Q: The target is a putative AraC family transcriptional regulator from an unclassified Dietzia, and the chain may be only one domain of it. The binder is a nanobody, and both chains are numbered sequentially from their first residue.
Target sequence: MTSARPTTPDRHRRDRQRMQQHLRENLSDSSLSVAASSAALFMSVRYVQKVFAQAGTTPMAWLVDCRIGEARRLLGETSLPIGEVARMVGYRDTAQFSRSFKSRTGCSPSAFRGGRSTSIS
Starting nanobody sequence: QVKLEESGGGLVQAGGSLRLSCAASGRTDDIYQMGWFRQTPGKERELVAAINWSSDSTHYADSVKGRFTISRDNAKSTVYLQMNSLKPEDTAVYYCAADDDDSDEAYWGPGTQVTVSS

The two are predicted to dock like this:
Amino acid sequence: MTSARPTTPDRHRRDRQRMQQHLRENLSDSSLSVAASSAALFMSVRYVQKVFAQAGTTPMAWLVDCRIGEARRLLGETSLPIGEVARMVGYRDTAQFSRSFKSRTGCSPSAFRGGRSTSIS
Amino acid sequence: QVKLEESGGGLVQAGGSLRLSCAASGRTDDIYQMGWFRQTPGKERELVAAINWSSDSTHYADSVKGRFTISRDNAKSTVYLQMNSLKPEDTAVYYCAADDDDSDEAYWGPGTQVTVSS
Repeated sequence: MTSARPTTPDRHRRDRQRMQQHLRENLSDSSLSVAASSAALFMSVRYVQKVFAQAGTTPMAWLVDCRIGEARRLLGETSLPIGEVARMVGYRDTAQFSRSFKSRTGCSPSAFRGGRSTSIS
Repeated sequence: QVKLEESGGGLVQAGGSLRLSCAASGRTDDIYQMGWFRQTPGKERELVAAINWSSDSTHYADSVKGRFTISRDNAKSTVYLQMNSLKPEDTAVYYCAADDDDSDEAYWGPGTQVTVSS
């Protein structure tokens, strides 16, 4: 470990990674917001948006990707009902979850699970 | 730049209370939020509580919820931390922090020791 201060790009990357970890750890919370998450890490919303933009994304877009990624895992690894998967990844409304899932993956959650099971076998 | 000075630290018995104050001076008109961090030897600083400077939106660490209250007085450019039901594990150096919308880094006070004896 060096005692040198990190450079600005290193600090921005670390701060973005801290926020990403926070969002991932709390992805199941349907009330999670960028404002509340920024406050929890003592960062302004403007700063958080800036450091995510440097990686070509936004905090909300990243969170949705994270939630859909976890949903894909749950659909493939469990037999939980679609509505339960939606709740576990932070959606209160199963229809909203299904739209987000289809937008990101190209198919509905049930079609994804059915296609995965058929393909694997 | 913003200069921060804490006060109100000291020694207190478990179950007791302390009130920390942090006065900001210098360019205080751009403050976005203020907060309190604490640090024990060998650990990273941890956020204890934060308050938005223009709203009453607050954040608390889980370990202090229900026991600590952050408040602000914008006319005095001052933030307070009311610490009730203190436990030995609350023993730490408490640092005031301020953040503005234009800076990549927070401003820090020199810290004040809080010691909670059993």
What does the target offer a binder?

A: AraC family proteins typically bind DNA through helix-turn-helix motifs. The site here is a short loop, F42, M43 and S44, between helical stretches. On one side lie small residues, including A35, A36, A39 and A40. On the other are V45, R46, Y47 and K50, with R11 contributed by another helix. So an exposed aromatic ring sits between a small, apolar surface and a positively charged one.

Q: How does the starting nanobody meet it, and how firm is any of this?

A: F42 is the hub: binder residues Q33, F37, L47, A50, A97 and D99 all pack against it. H59 covers A39 and A40, while Y32 rests on S44. In CDR3, the acids D101, D104 and E105 pair with target residues R46, R11 and K50. The structures and the effects on binding are all computed, sensible estimates at best, and nothing here has been measured.

Q: The starting design is the first incumbent. Take E105R, near the end of CDR3.

A: Predicted affinity is essentially unchanged, so the incumbent stays. E105 packs on the target's R11 and forms a salt bridge with it; R105 has no steady target contact. Like charges probably keep arginine away from R11, yet losing this contact carries no clear predicted cost.

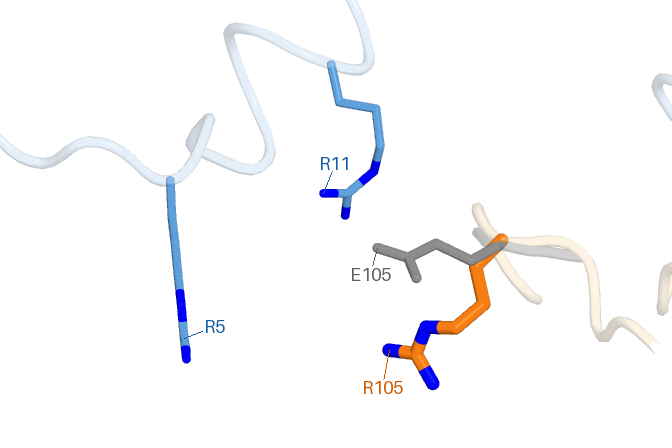
Close-up of E105R, with the old side chain in gray, the new one in orange and target residues R5 and R11 in blue. Dashes in these pictures mark polar contacts in a single prediction; some don't hold up in repeat predictions, and the text doesn't count them.

Q: What about A98H, also in CDR3?

A: Predicted affinity is lower, and the incumbent is kept. Both the alanine and the histidine only graze the target's F42, so the listed contacts don't explain the drop.

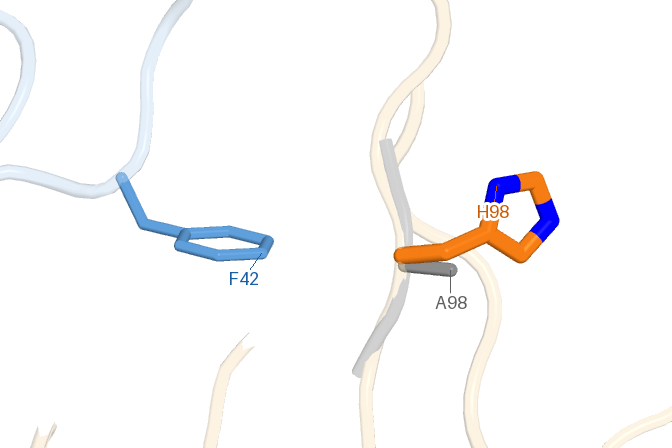
Close-up of A98H beside target residue F42.

Q: And one position earlier, A97I?

A: Here predicted affinity is much lower, and A97 remains. Alanine packs directly on F42 in the incumbent, but the isoleucine candidate has no reliably predicted placement, so its contacts can't be read. A likely reason is size: the larger side chain may not fit where alanine meets the ring.

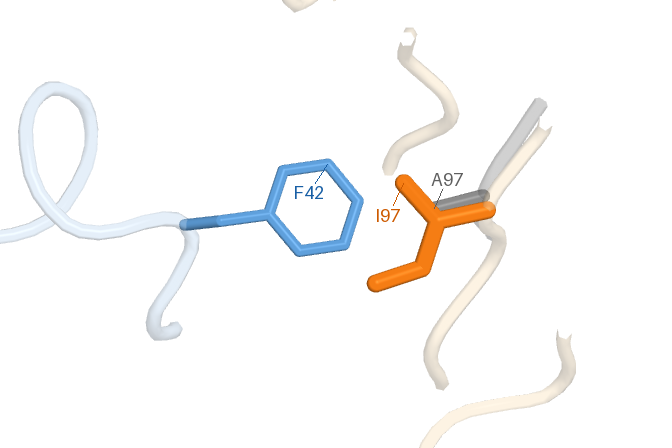
Close-up of A97I beside target residue F42.

Q: Next is a pair, G35S/E105D, joining a CDR1 replacement to one in CDR3.

A: The pair's predicted affinity is much lower, so neither replacement is adopted. In the incumbent, G35 lies at the edge of F42 and E105 pairs with R11. The candidate isn't placed with confidence, and the pair alone can't show which replacement is responsible.

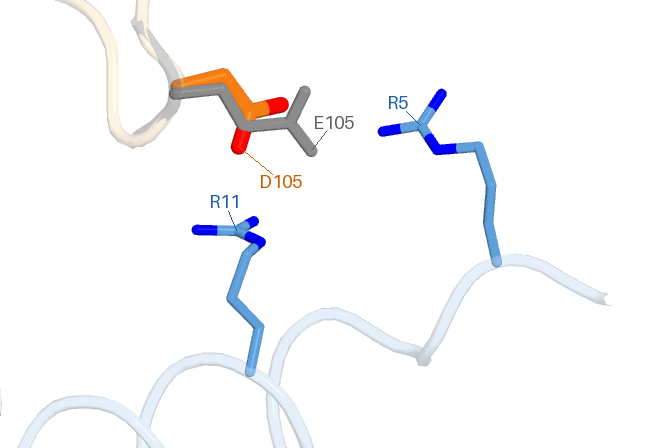
Close-up of E105D from the G35S/E105D candidate, laid onto the incumbent's pose, with target residues R5 and R11.

Q: Another pair spans the same two loops: Q33V/D104S.

A: Predicted affinity is lower, and the incumbent holds. V33 still packs on F42 and adds M43. At 104, though, the aspartate's salt bridges to R11 and K50 disappear, along with its contacts to H12 and Y47, leaving a backbone hydrogen bond to R5. E105 also loses its salt bridge with R11. Y32 gains a hydrogen bond to R46, and S57 now packs on A35, but these don't make up the difference. The lost charge pairing may contribute, though the two replacements aren't separated here.

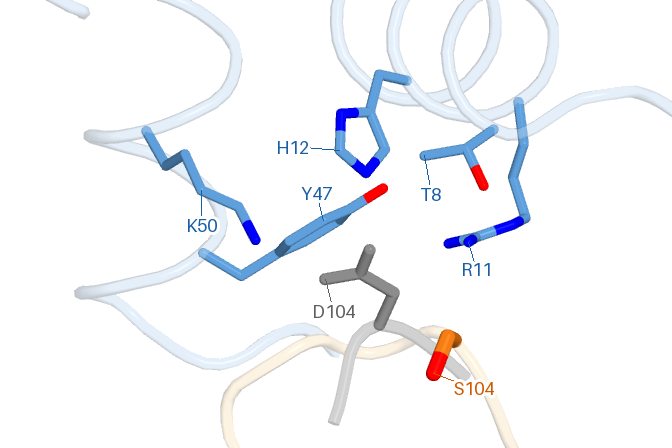
Close-up of D104S from the Q33V/D104S candidate, with target residues T8, R11, H12, Y47 and K50.

Q: Back to 105, with an aromatic this time: E105Y.

A: Predicted affinity is much lower, so E105 stays. The glutamate's contact with R11 has no confident successor. Losing the salt bridge can't be the whole reason, because E105R loses it too at no clear cost. Perhaps a neutral aromatic ring simply suits this charged neighborhood poorly.

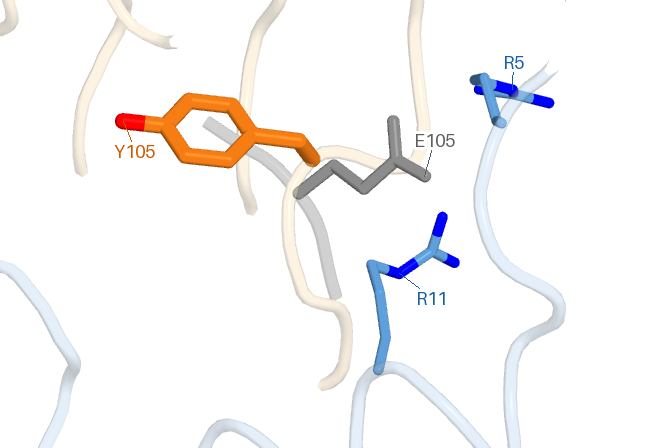
Close-up of E105Y beside target residues R5 and R11.

Q: What if the same tyrosine comes with a CDR2 replacement, H59W/E105Y?

A: Much lower predicted affinity again, and the incumbent is unchanged. H59 normally packs on A39 and A40, but neither new side chain has a dependable position in the prediction. Since E105Y alone is also much lower, this pair says little about tryptophan at 59.

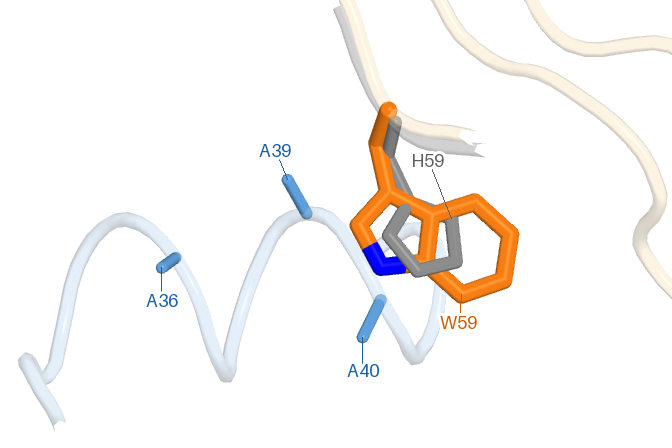
Close-up of H59W from the H59W/E105Y candidate, laid onto the incumbent's pose, with target residues A36, A39 and A40.

Q: D104 makes several polar contacts. What does D104I do?

A: It leaves predicted affinity much lower, and the aspartate is retained. D104 forms salt bridges with R11 and K50, hydrogen bonds with R11 and H12, and packs on Y47. The isoleucine candidate has no trustworthy pose. Its side chain has neither charge nor hydrogen-bonding groups, a probable handicap in such polar surroundings.

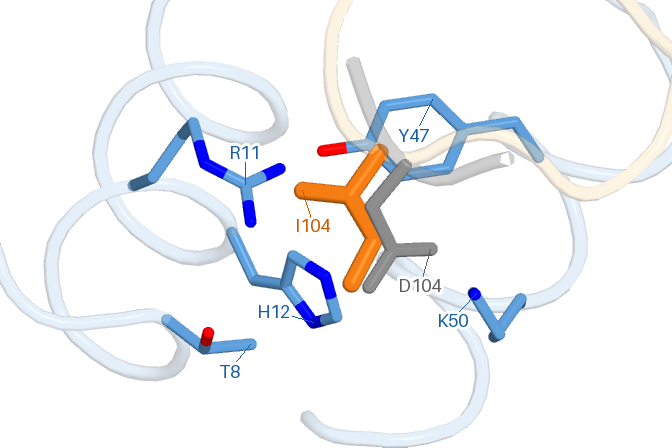
Close-up of D104I, laid onto the incumbent's pose, with target residues T8, R11, H12, Y47 and K50.

Q: Now E105D on its own, without the change at 35.

A: Predicted affinity is about the same, and the incumbent stands. The shorter acid swaps the salt bridge with R11 for one with R5, so the charge still finds a partner. This also sheds light on G35S/E105D: with aspartate harmless alone, the much lower prediction for that pair points to the serine, or to the combination.

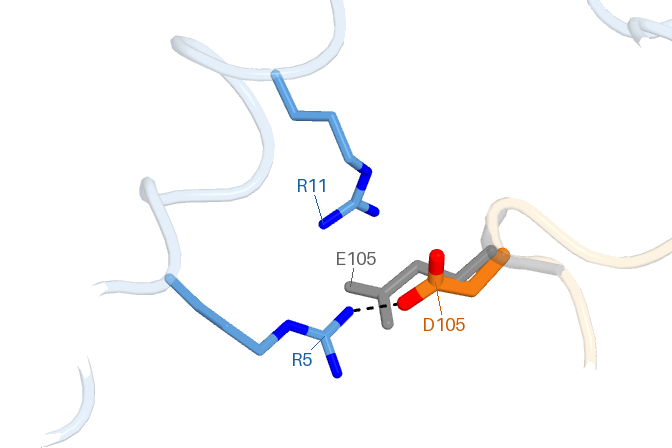
Close-up of E105D beside target residues R5 and R11.

Q: Consider A50K/D104G, in CDR2 and CDR3.

A: Predicted affinity is much lower, and both original residues remain. A50 packs on F42, and D104 holds its charged network with R11 and K50. Glycine removes that acidic side chain, while lysine puts a charge where a small apolar residue met an aromatic ring. Either could hurt, but the pair doesn't separate them, and the new interface isn't confidently modelled.

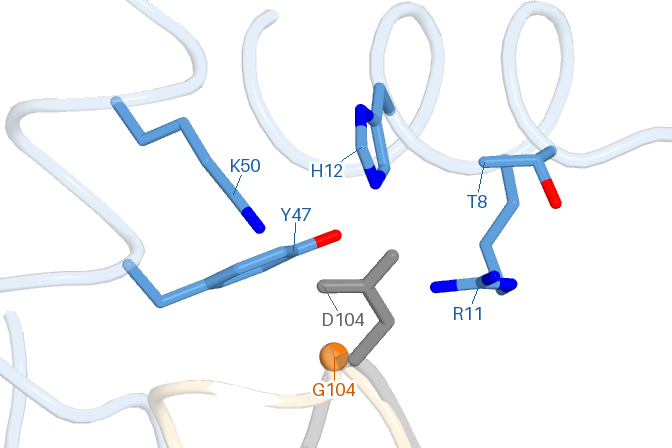
Close-up of D104G from the A50K/D104G candidate, laid onto the incumbent's pose, with target residues T8, R11, H12, Y47 and K50.

Q: And Y32F/A97P, in CDR1 and CDR3?

A: That candidate's predicted affinity is much lower too, so the incumbent goes on unaltered. Y32 packs on S44 and A97 on F42, and neither contact can be followed into a confident new pose. The second lower prediction at 97 fits a preference for alanine, but phenylalanine at 32 could also be involved.

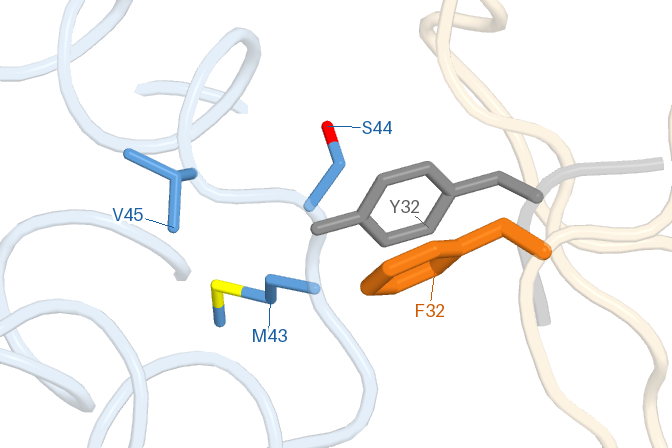
Close-up of Y32F from the Y32F/A97P candidate, with target residues M43, S44 and V45.

Q: Q33V appeared earlier beside D104S. How does it do alone?

A: Its predicted affinity is much lower, and Q33 is kept. Glutamine packs on F42, while the valine candidate lacks a convincing placement. Oddly, the drop is larger than when D104S came along, and the contacts don't explain why.

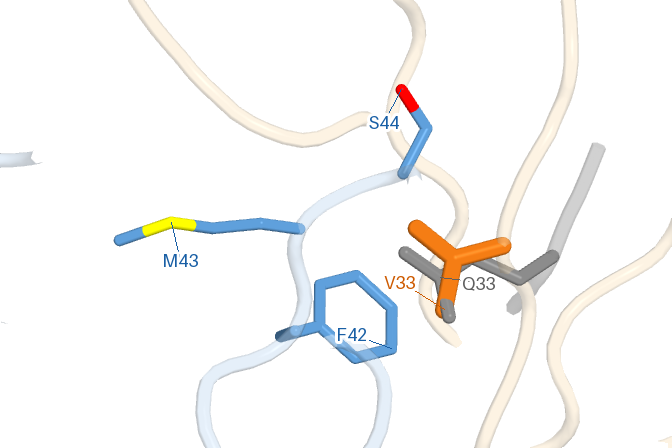
Close-up of Q33V beside target residues F42, M43 and S44.

Q: Two replacements in CDR3 now: D104N/A106I.

A: Predicted affinity is higher, and this candidate becomes the incumbent, carrying both replacements. N104 gives up the salt bridges to R11 and K50 but keeps packing on Y47 and gains a hydrogen bond to D15. I106 packs on F42, which A106 only grazed. The backbones of D102 and S103 now hydrogen-bond to K50 and R11, while E105 loses its salt bridge with R11. Added apolar contact with F42 is a plausible benefit, but the pair doesn't say which replacement matters more.

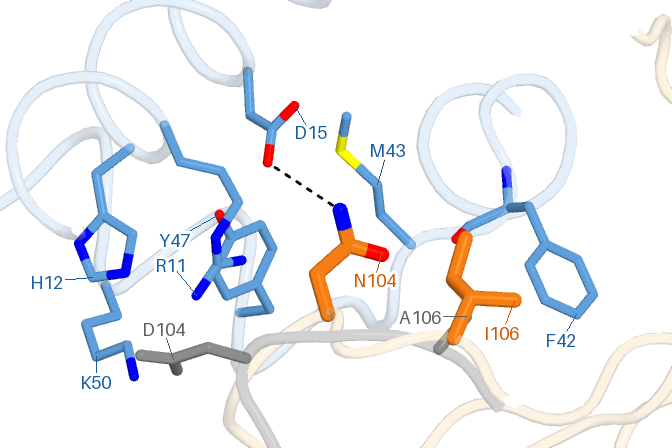
Close-up of D104N/A106I, with target residues R11, H12, D15, F42, M43, Y47 and K50.

Q: From that new incumbent, try N104V.

A: Predicted affinity is lower, so N104 stays. Valine still packs on Y47, and its backbone hydrogen-bonds to R11, but the side chain's bond to D15 is gone. So are the D102 salt bridge with K50 and the S103 backbone bond to R11. As with isoleucine earlier, a side chain that can't hydrogen-bond seems a poor match here.

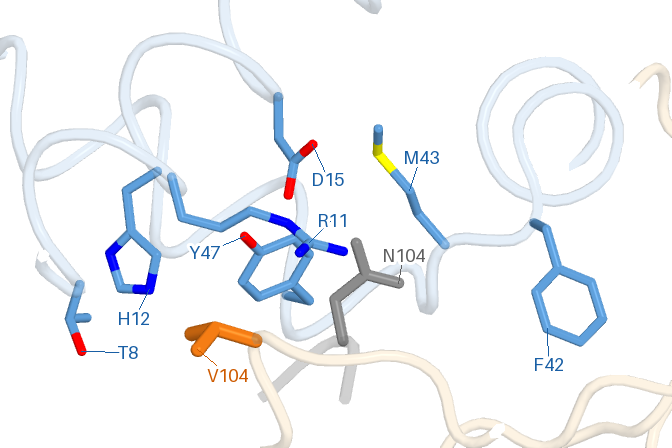
Close-up of N104V, with target residues T8, R11, H12, D15, F42, M43 and Y47.

Q: What about D99P, in the middle of CDR3?

A: Predicted affinity is higher, and P99 joins N104 and I106 in the incumbent. Both the old and new side chains pack on F42, and an uncharged one probably suits that ring better than an acid. Elsewhere, A50 reaches A39, S57 packs on A35, and the N104 side chain hydrogen-bonds to the backbone of S44. In exchange, Y32 loses S44 and L47 loses A40.

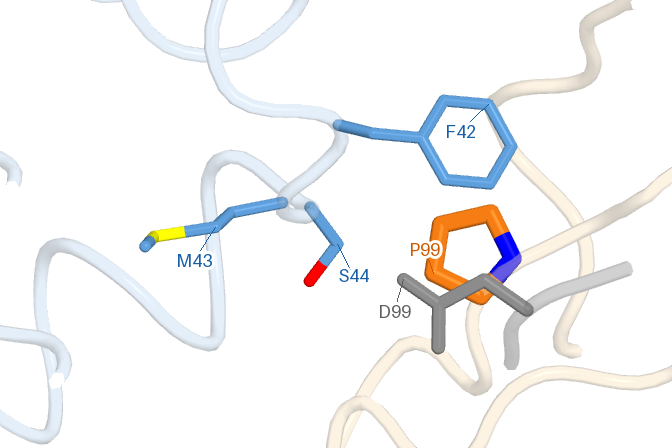
Close-up of D99P beside target residues F42, M43 and S44.

Q: Then G35H/N104F, in CDR1 and CDR3.

A: Predicted affinity is much lower, and the incumbent is retained. N104 packs on M43 and Y47 and bonds to the backbone of S44; phenylalanine can't supply that side-chain hydrogen bond. Histidine is also far bulkier than the glycine near F42. Either may matter, but no confident pose helps choose between them.

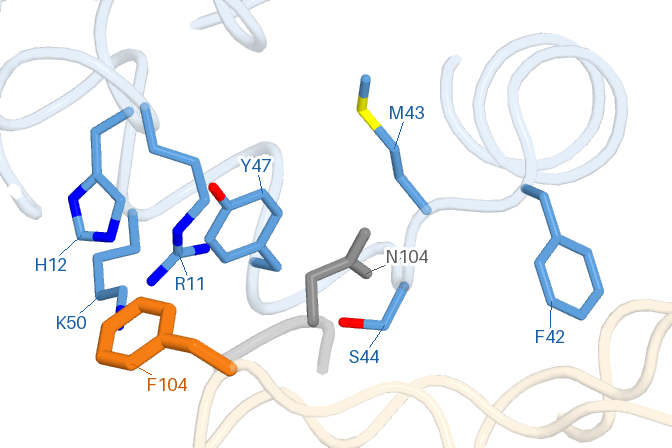
Close-up of N104F from the G35H/N104F candidate, laid onto the incumbent's pose, with target residues R11, H12, F42, M43, S44, Y47 and K50.

Q: Position 97 again, but smaller: A97G.

A: Predicted affinity is lower, and alanine remains. Glycine merely skims F42, where A97 packs, and N104 loses its hydrogen bond to the S44 backbone. Without a side chain, glycine probably offers the ring too little, whereas isoleucine may offer too much.

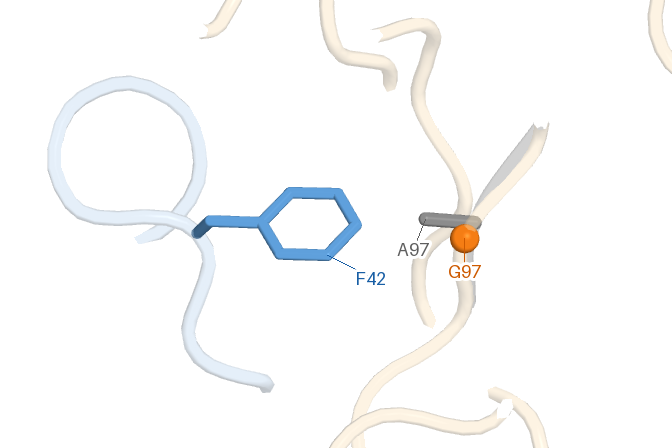
Close-up of A97G beside target residue F42.

Q: And Y32D, in CDR1?

A: Predicted affinity is higher, and D32 enters the incumbent. Y32 has no steady target contact by this stage. D32 packs on S44 and V45, and its side chain hydrogen-bonds to S44 and to the backbones of V45 and R46. Q33 now also packs on A39, N52 on A35 and P99 on M43, although D101 loses its hydrogen bonds to S44. A compact, polar acid seems well matched to this hydrogen-bonding stretch.

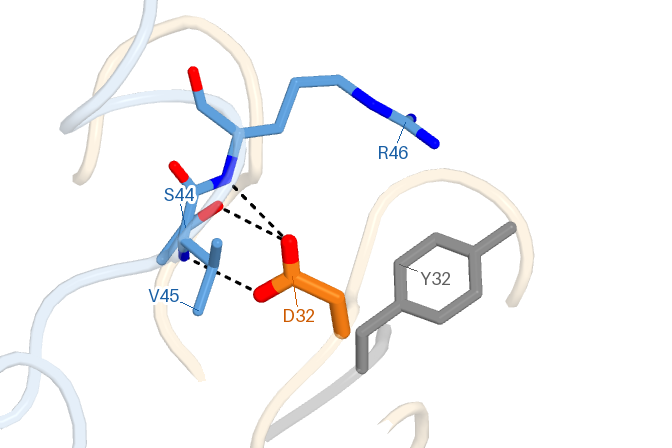
Close-up of Y32D beside target residues S44, V45 and R46.

Q: Which design ends up best?

A: The last incumbent, carrying Y32D, D99P, D104N and A106I. Its predicted affinity is much higher than the starting design's, and its interface is confidently modelled.
Final nanobody sequence: QVKLEESGGGLVQAGGSLRLSCAASGRTDDIDQMGWFRQTPGKERELVAAINWSSDSTHYADSVKGRFTISRDNAKSTVYLQMNSLKPEDTAVYYCAAPDDDSNEIYWGPGTQVTVSS

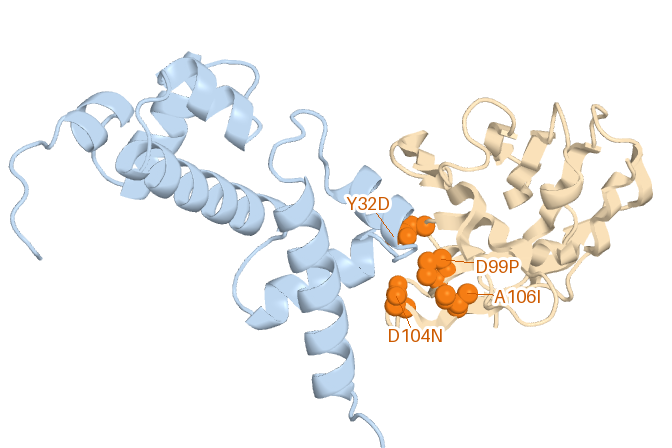
The whole final complex, with the target in pale blue, the binder in pale orange and the side chains that differ from the start as orange spheres.

Q: So what does this target want from a binder?

A: Above all, the predictions favor a close, mostly apolar surround for F42. In the final design F37, L47, A50, A97, P99 and I106 all pack on it. Position 97 favors alanine: isoleucine and glycine each do worse, as does proline alongside Y32F. Proline is favored over aspartate at 99, while isoleucine at 106 is supported only together with D104N.

Around that core, polar side chains need matching partners. Aspartate at 32 suits S44 and the neighboring backbone. Glutamine at 33 is worth keeping, since valine does worse both alone and paired. Asparagine at 104 is favored over valine, and the other uncharged replacements there also fare badly, though only isoleucine was tried alone. D101 and D102 form salt bridges with R46 and K50, which makes them sensible to keep, though neither was varied.

Position 105 tolerates either charge in the starting design, but not tyrosine. Histidine at 98 is disfavored. Bulk or polarity at 35 looks risky, as does lysine at 50, though those changes were tried only in pairs.